# Side-chain choices in a minibinder against contactin-associated protein-like 4

The starting design was an 84-residue helical minibinder that laid its first two helices across strands and loops of the F5/8 type C domain of human contactin-associated protein-like 4. All structures and binding outcomes here were computed, and none was checked by experiment.

Target: CDDPLVSALPQASFSSSSELSSSHGPGFARLNRRDGAGGWSPLVSNKYQWLQIDLGERMEVTAVATQGGYGSSNWVTSYLLMFSDSGWNWKQYRQEDSIWGFSGNANADSVVYYRLQPSIKARFLRFIPLEWNPKGRIGMRIEVFGC

Starting binder: GFDFSSPRGRAEQLVWEAFQKEMAFFAQLARQDPEWRRLMPVILREMVPQARAALEELAGPDPLGDEIVREFERQVREILRELQ

A model of the two together, with the target as the first chain:
């Protein structure tokens, strides 16, 4: 299964640690969208920020994709993926036994896609930016695939 | 709690609320994951100067900002004691 799970979710399904402005909120973080400021950006750019998606129910997640902020110098170059059934107890999706996560974007608009093997089953996901364009700030749009 | 009614208070409120959410998340992660628990003293101690920098950038030097930083410092100490 590899259906896009996020594009149809309501604004209430998106939350974040913070937002730079009302135009940078988590609800603007949908892949391939250009509204608002073109993506989510937190109030400050550091490695302790998160963007959260509530899938509404426990689902199988088979892939993730990311973009930077549309029309900006703001993109995440690496990030962690966290998941949870409760929104309280979080586990990290790990590659190669490392807690250090995925290589992300190198520009604002290209989509970077990762298949998750093994897949995960969860209701909640968090993207945690670790590194970003040094000439900009954190900026992120995302999609989650599964069923 | 803090009185954010001053002209600089909105920026200070935003930093306060953001770092409260960040701390809550990472503290809970440390309670549940041994690798994150081992890293948590470094992570939480780094959050305080980052909050101070954000306050200075967004609100400028201000006594309320200093109070907010002291409260973050207190909360970090409390969380680290819990994780021992």
């Amino acid at each position: 299964c590899d259906d896009p799970l996020v594009s149809a979710l309501p604004q209430a399904s998106f939350s974040s640690s913070s937002e730079l402005s009302s135009s940078h909120g988590p609800g603007f973080a949908r892949l391939n969208r250009r509204d608002g400021a073109g993506g989510w950006s937190p109030l400050v750019s550091n490695k302790y920020q998160w963007l959260q998606i509530d899938l509404g129910e426990r689902m199988e997640v088979t892939a993730v994709a990311t973009q930077g902020g549309y029309g900006s110098s703001n993109w995440v170059t690496s990030y962690l993926l966290m998941f949870s059934d409760s929104g309280w107890n979080w586990k990290q999706y790990r590659q190669e036994d490392s807690i250090w996560g995925f290589s992300g974007n190198a520009n604002a608009d290209s989509v970077v896609y990762y298949r998750l093997q093994p897949s995960i089953k969860a209701r909640f996901l968090r993207f945690i930016p670790l590194e970003w364009n040094p000439k900009g700030r954190i900026g992120m749009r995302i999609e989650v695939f599964g069923c | 709690g803090f009185d954010f009614s001053s002209p600089r208070g909105r920026a200070e409120q935003l930093v306060w609320e953001a770092f409260q959410k960040e701390m809550a998340f990472f503290a809970q992660l440390a309670r549940q994951d041994p690798e994150w628990r081992r890293l948590m003293p470094v992570i939480l101690r780094e959050m305080v100067p980052q909050a101070r920098a954000a306050l200075e950038e967004l609100a400028g030097p201000d006594p309320l900002g200093d109070e907010i930083v002291r409260e973050f410092e207190r909360q970090v100490r409390e969380i680290l004691r819990e994780l021992q």

On helix 1, binder F25 and L29 covered a hydrophobic patch around target M82 and W90. Binder E22, F26, I43, E46 and M47 surrounded the target's loop residue Y48, while binder D33 and E35 formed salt bridges with target R94.

## Around target Y48 and the hydrophobic patch

F26W+E46D gave a slightly better predicted binder and became the template, the design on which further mutations were made. W26 on helix 1 still lay against target Y48, and the shorter D46 on helix 2 kept its hydrogen bond to that tyrosine. The backbone of binder I43 gained one too, suggesting a snugger fit, although neither mutation was tested alone.

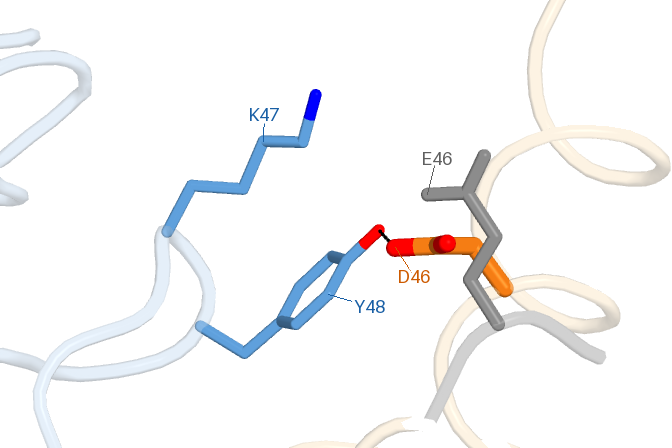
E46D beside target K47 and Y48, with the old side chain gray, the new one orange and target residues blue. In every panel, a dashed line is a polar contact in that particular model; a bond that most other predictions lack is treated as absent in the text.

With E22F+W36M+L58K, predicted binding was about the same, and the template stayed. F22 on helix 1 traded hydrogen bonds for broader packing around target Y48 and W50, and K58 on helix 2 bonded to the backbone of target L43. Also on helix 2, M36 lost the tryptophan's contacts with target L80 and I99, so gains and losses may have cancelled.

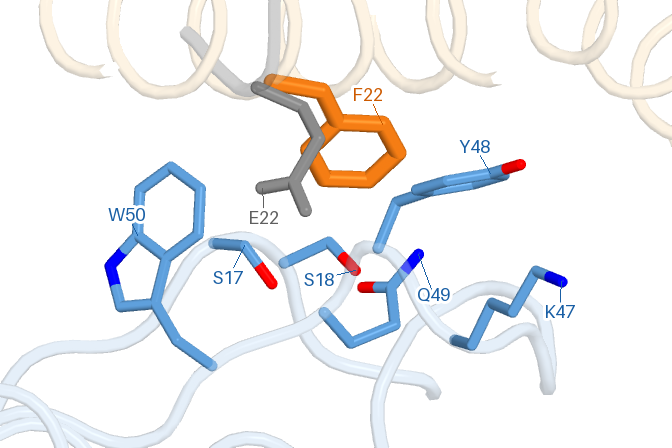
E22F among target S17, Y48, Q49 and W50.

F25M+Q32S+E35Y was a far poorer predicted binder. It could not be placed reliably, leaving only the old contacts as clues. Binder F25 had nestled among target M82, W90, R126 and I128, Q32 had hydrogen-bonded to target N89, and E35 had paired with target R94. Losing the central aromatic ring was a plausible cause, but was not isolated.

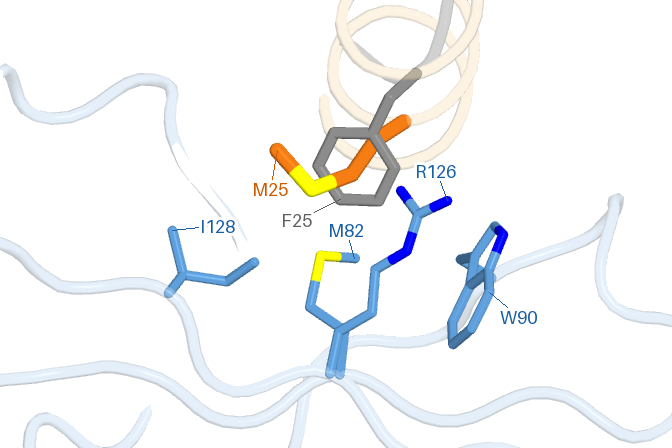
F25M with target M82, W90, R126 and I128.

The candidate W26H+V42K also came out a far poorer predicted binder, with an uncertain pose. Histidine offered less nonpolar surface than the tryptophan that had rested on target Y48. Binder V42 on helix 2 had made no consistent target contact, though a new charge there could also have mattered.

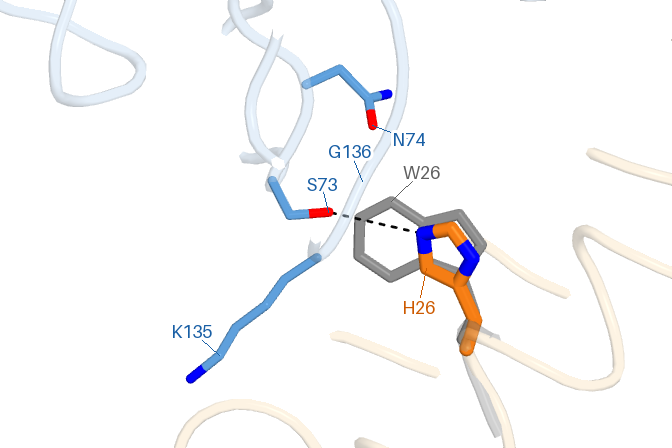
W26H, with the old binder overlaid on the new pose, near target S73, N74, K135 and G136.

A poorer predicted binder resulted from A18Y+I43Q. The new tyrosine on helix 1 only grazed target S17, while Q43 stayed against target Y48 without the backbone hydrogen bond. The pose shifted, and binder Q28 and Q32 lost their bonds to target N89. A polar amide may have suited the tyrosine ring less well than isoleucine, or the added bulk at 18 may have displaced the helix.

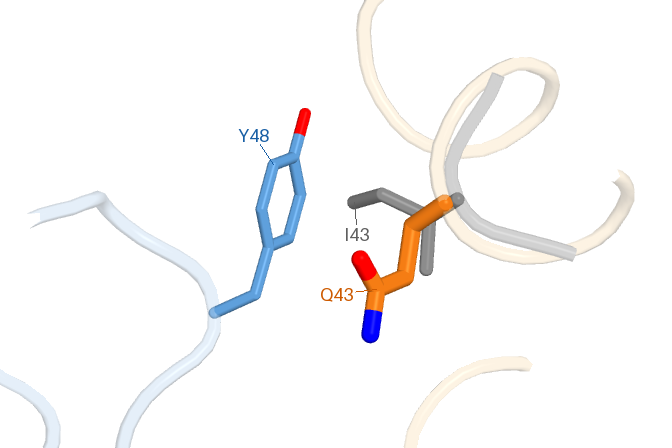
I43Q beside target Y48, with the old binder overlaid on the new pose.

E22S+E35Q+W36I made a poorer predicted binder as well. No dependable pose emerged. The mutations shortened the side chain that had reached target Y48, Q49 and W50, neutralized a partner of target R94, and removed the large ring beside target L80 and Q92. Together they probably left too little surface contact.

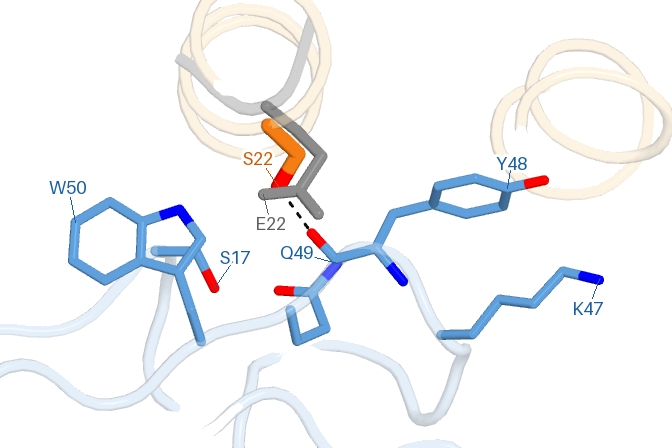
E22S near target S17, Y48, Q49 and W50.

E22M+M47L+Q50N produced a far better predicted binder and became the template. M22 lay along target Y48, Q49 and W50, plausibly a better home for a flexible nonpolar chain than for a carboxylate. On helix 2, L47 and N50 both touched target Y48, with L47 adding a backbone hydrogen bond. Binder W26 now reached target M82 and bonded to the backbone of target Y48. The whole cluster appeared better seated, although the credit could not be divided.

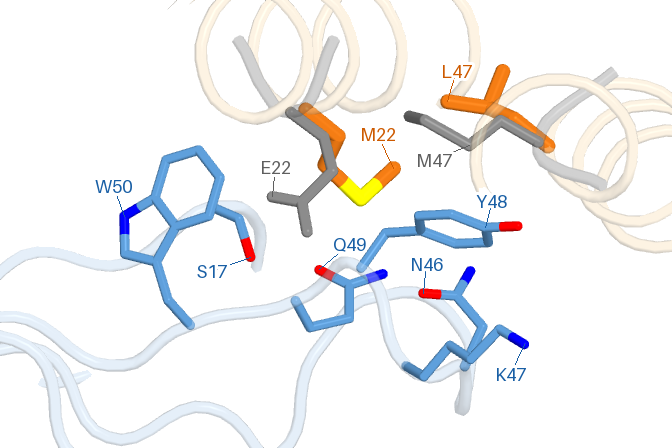
E22M and M47L around target Y48, Q49 and W50.

## The polar edges at target N46, N89 and R94

N50Q+V76A yielded a better predicted binder and was carried forward as the template. The restored, longer glutamine hydrogen-bonded to target N46, whereas the asparagine had leaned on target Y48. Binder D46 regained its bond to target Y48, and binder D33 its salt bridge to target R94. Position 76 on helix 3 had no lasting target contact before or after, so any contribution was presumably indirect.

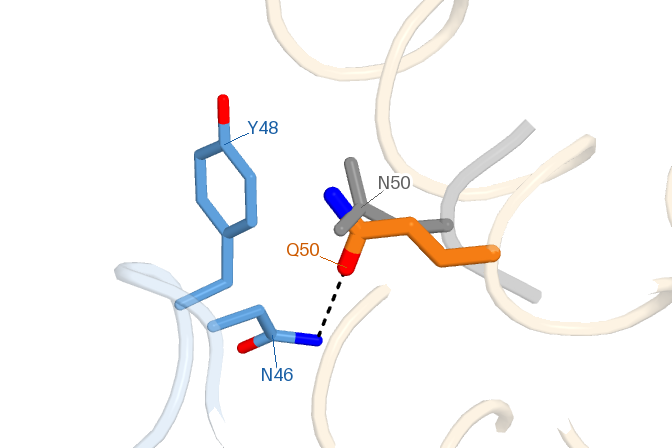
N50Q with target N46 and Y48.

Predicted binding hardly moved with W16F+E35Y+L64Q, which was not kept. Binder positions 16 and 64, on helices 1 and 3, stayed outside the interface. Y35 rested on target I99, and the salt bridges to target R94 disappeared, suggesting that they were dispensable or that the new packing compensated.

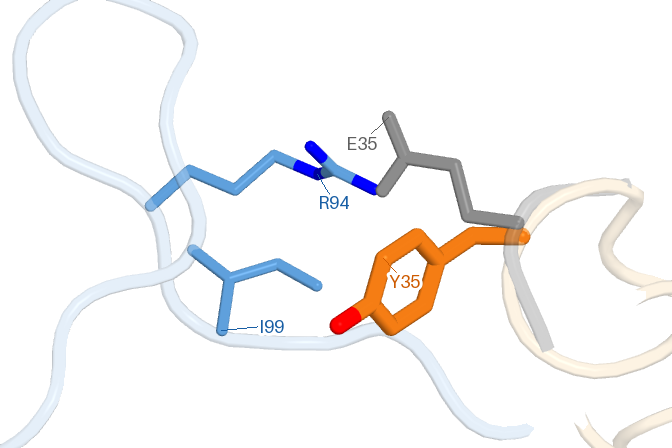
E35Y beside target R94 and I99.

Q32I+D33Y+L47Y was a far poorer predicted binder. In the binder's loop, Y33 replaced a salt bridge with packing along target K91, Q92 and R94. However, I32 gave up the hydrogen bonds to target N89 and W90, Y47 scarcely met target Y48, and binder F25 lost target M82. Added contact at the edge apparently could not repay a loosened center.

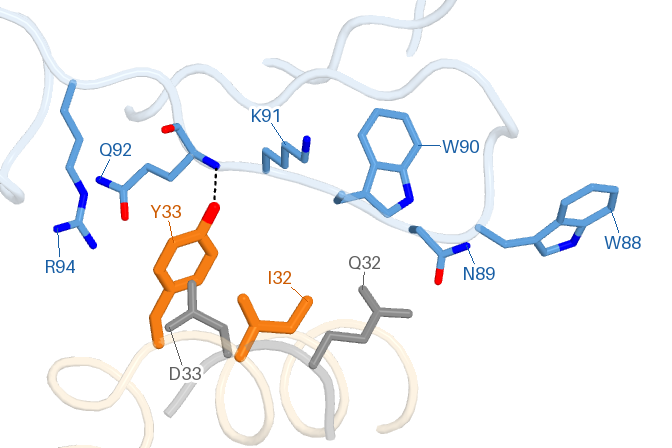
D33Y and Q32I along target N89, W90, K91, Q92 and R94.

Q50N+E67R was neither a better nor a poorer predicted binder, so the template stood. N50 lost the hydrogen bond to target N46, R67 on helix 3 made no regular contact, and binder L14 and A54 picked up target L43 and V44, respectively. This cautioned against crediting the earlier N50Q+V76A gain to glutamine alone.

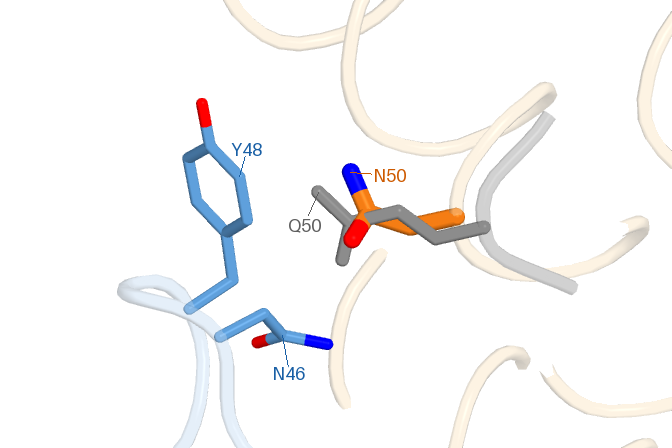
Q50N near target N46 and Y48.

A comparable predicted binder came from Q32M+L58W and was not retained. M32, at the end of helix 1, lost glutamine's hydrogen bonds to target N89 and W90, while the larger W58 reached target L20 as well as L43. Those bonds therefore seemed nonessential, at least with extra packing elsewhere.

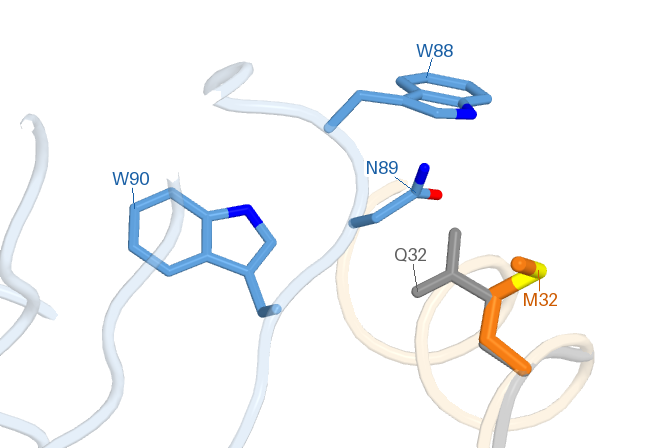
Q32M beside target W88, N89 and W90.

## Across target L80, M82 and W50

Q32N+W36F left predicted binding essentially unchanged, and the template with it. The shorter N32 still bonded to target N89. F36 held on to target M82 but lost target L80 and the hydrogen bond to target Q92, for which phenylalanine has no ring donor. A smaller aromatic seemed adequate here.

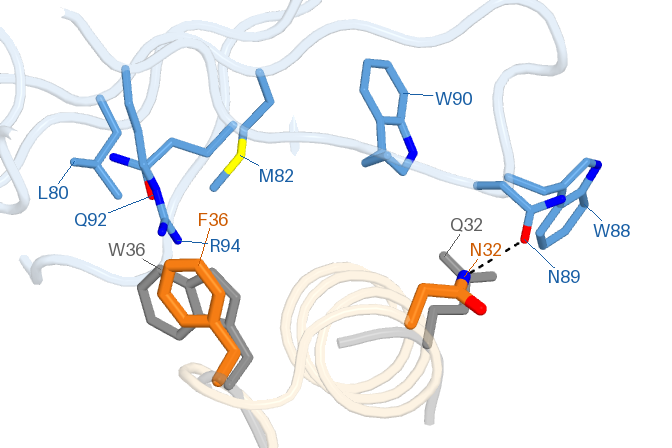
W36F and Q32N with target L80, M82, N89 and Q92.

The candidate L29M+D46F roughly matched the template as a predicted binder and did not replace it. M29 covered target M82 and W90 as leucine had, consistent with a site that accepted either nonpolar chain. F46 exchanged a hydrogen bond to target Y48 for packing that extended to target N46.

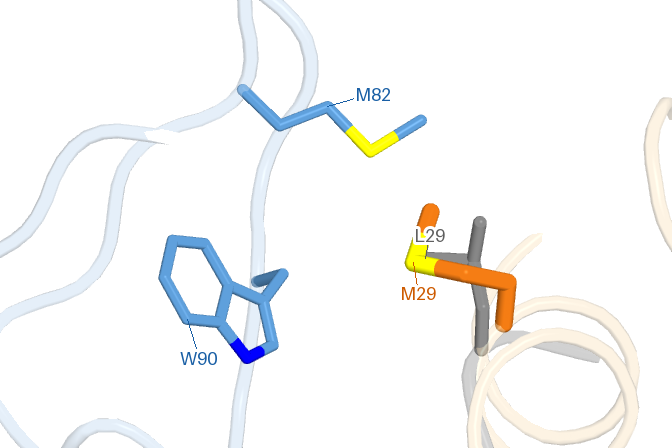
L29M against target M82 and W90.

K21H+E35Q gave another equivalent predicted binder and was set aside. H21 on helix 1 kept lysine's contacts with target S17 and W50 and added hydrogen bonds involving backbone atoms. Q35 replaced the salt bridge to target R94 with a neutral hydrogen bond. The contacts did not explain why the extra bonds brought no gain.

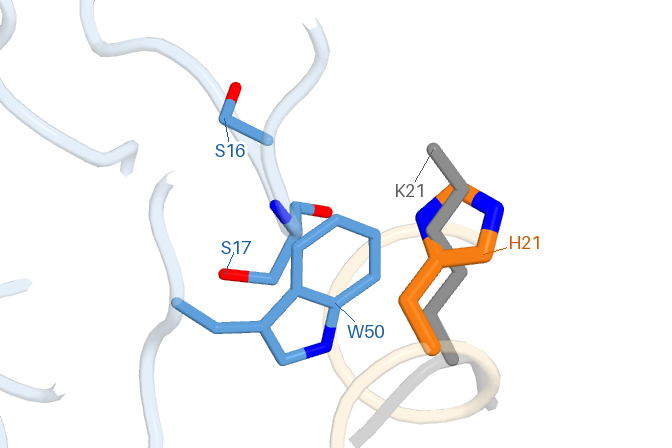
H21, from K21H, beside target S16, S17 and W50.

With E35Q+W36L+I43F, the design became a poorer predicted binder. Q35 no longer engaged the target, and L36 lost target L80 and M82, only brushing target Q92. F43 remained on target Y48, but binder F25 and W26 both lost target M82. Because E35Q had been tolerated before, the smaller residue at 36 or the bulkier one at 43 seemed likelier to have disturbed the central packing.

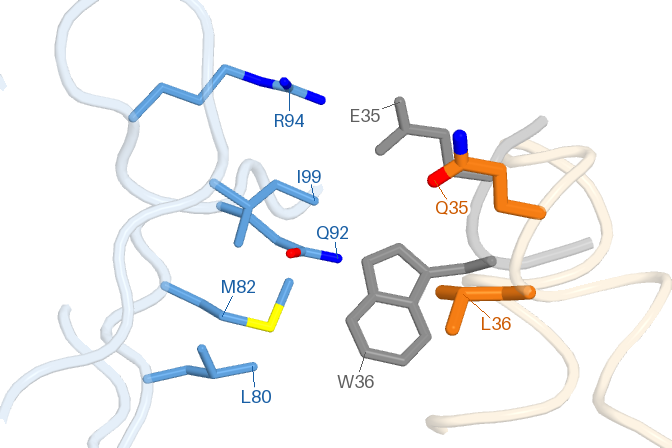
W36L and E35Q near target L80, M82, Q92 and R94.

## The interface as a whole

The best design was the template established by N50Q+V76A. It carried E22M+F26W+E46D+M47L+V76A relative to the start and was a far better predicted binder, with a confidently modelled interface.

Final binder: GFDFSSPRGRAEQLVWEAFQKMMAFWAQLARQDPEWRRLMPVILRDLVPQARAALEELAGPDPLGDEIVREFERQAREILRELQ

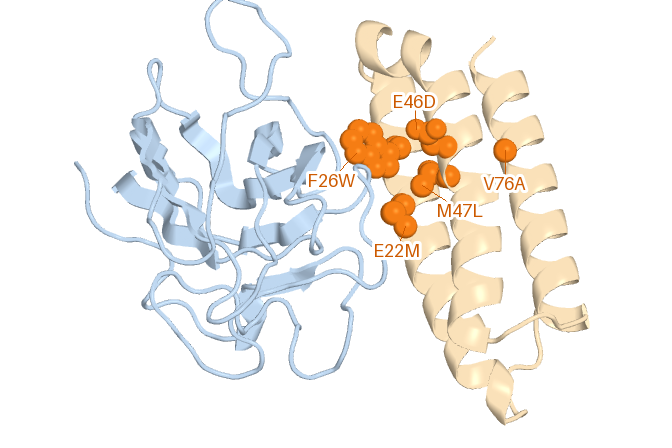
The final complex, with the target pale blue, the binder pale orange and side chains that differ from the start as orange spheres.

The predictions favored a continuous nonpolar surface running from target Y48 to target M82 and W90. On the binder, that meant aromatic F25 and W26, methionine at 22, leucine or methionine at 29, and aliphatic I43 and L47 against the target's tyrosine. Binder position 36 accepted tryptophan or phenylalanine, and methionine alongside other changes, whereas leucine and isoleucine appeared only in poorer candidates.

The edges were more forgiving. Binder Q32, D33, E35, D46 and Q50 supplied polar partners for target N89, R94, Y48 and N46, yet each of those bonds was lost in some candidate without a clear cost. Since mutations always came in groups, the warnings remained inferences: the predictions favored keeping large rings at binder positions 25 and 26, avoiding polar or aromatic replacements at 43 and 47, and preserving central packing ahead of adding contacts at the rim.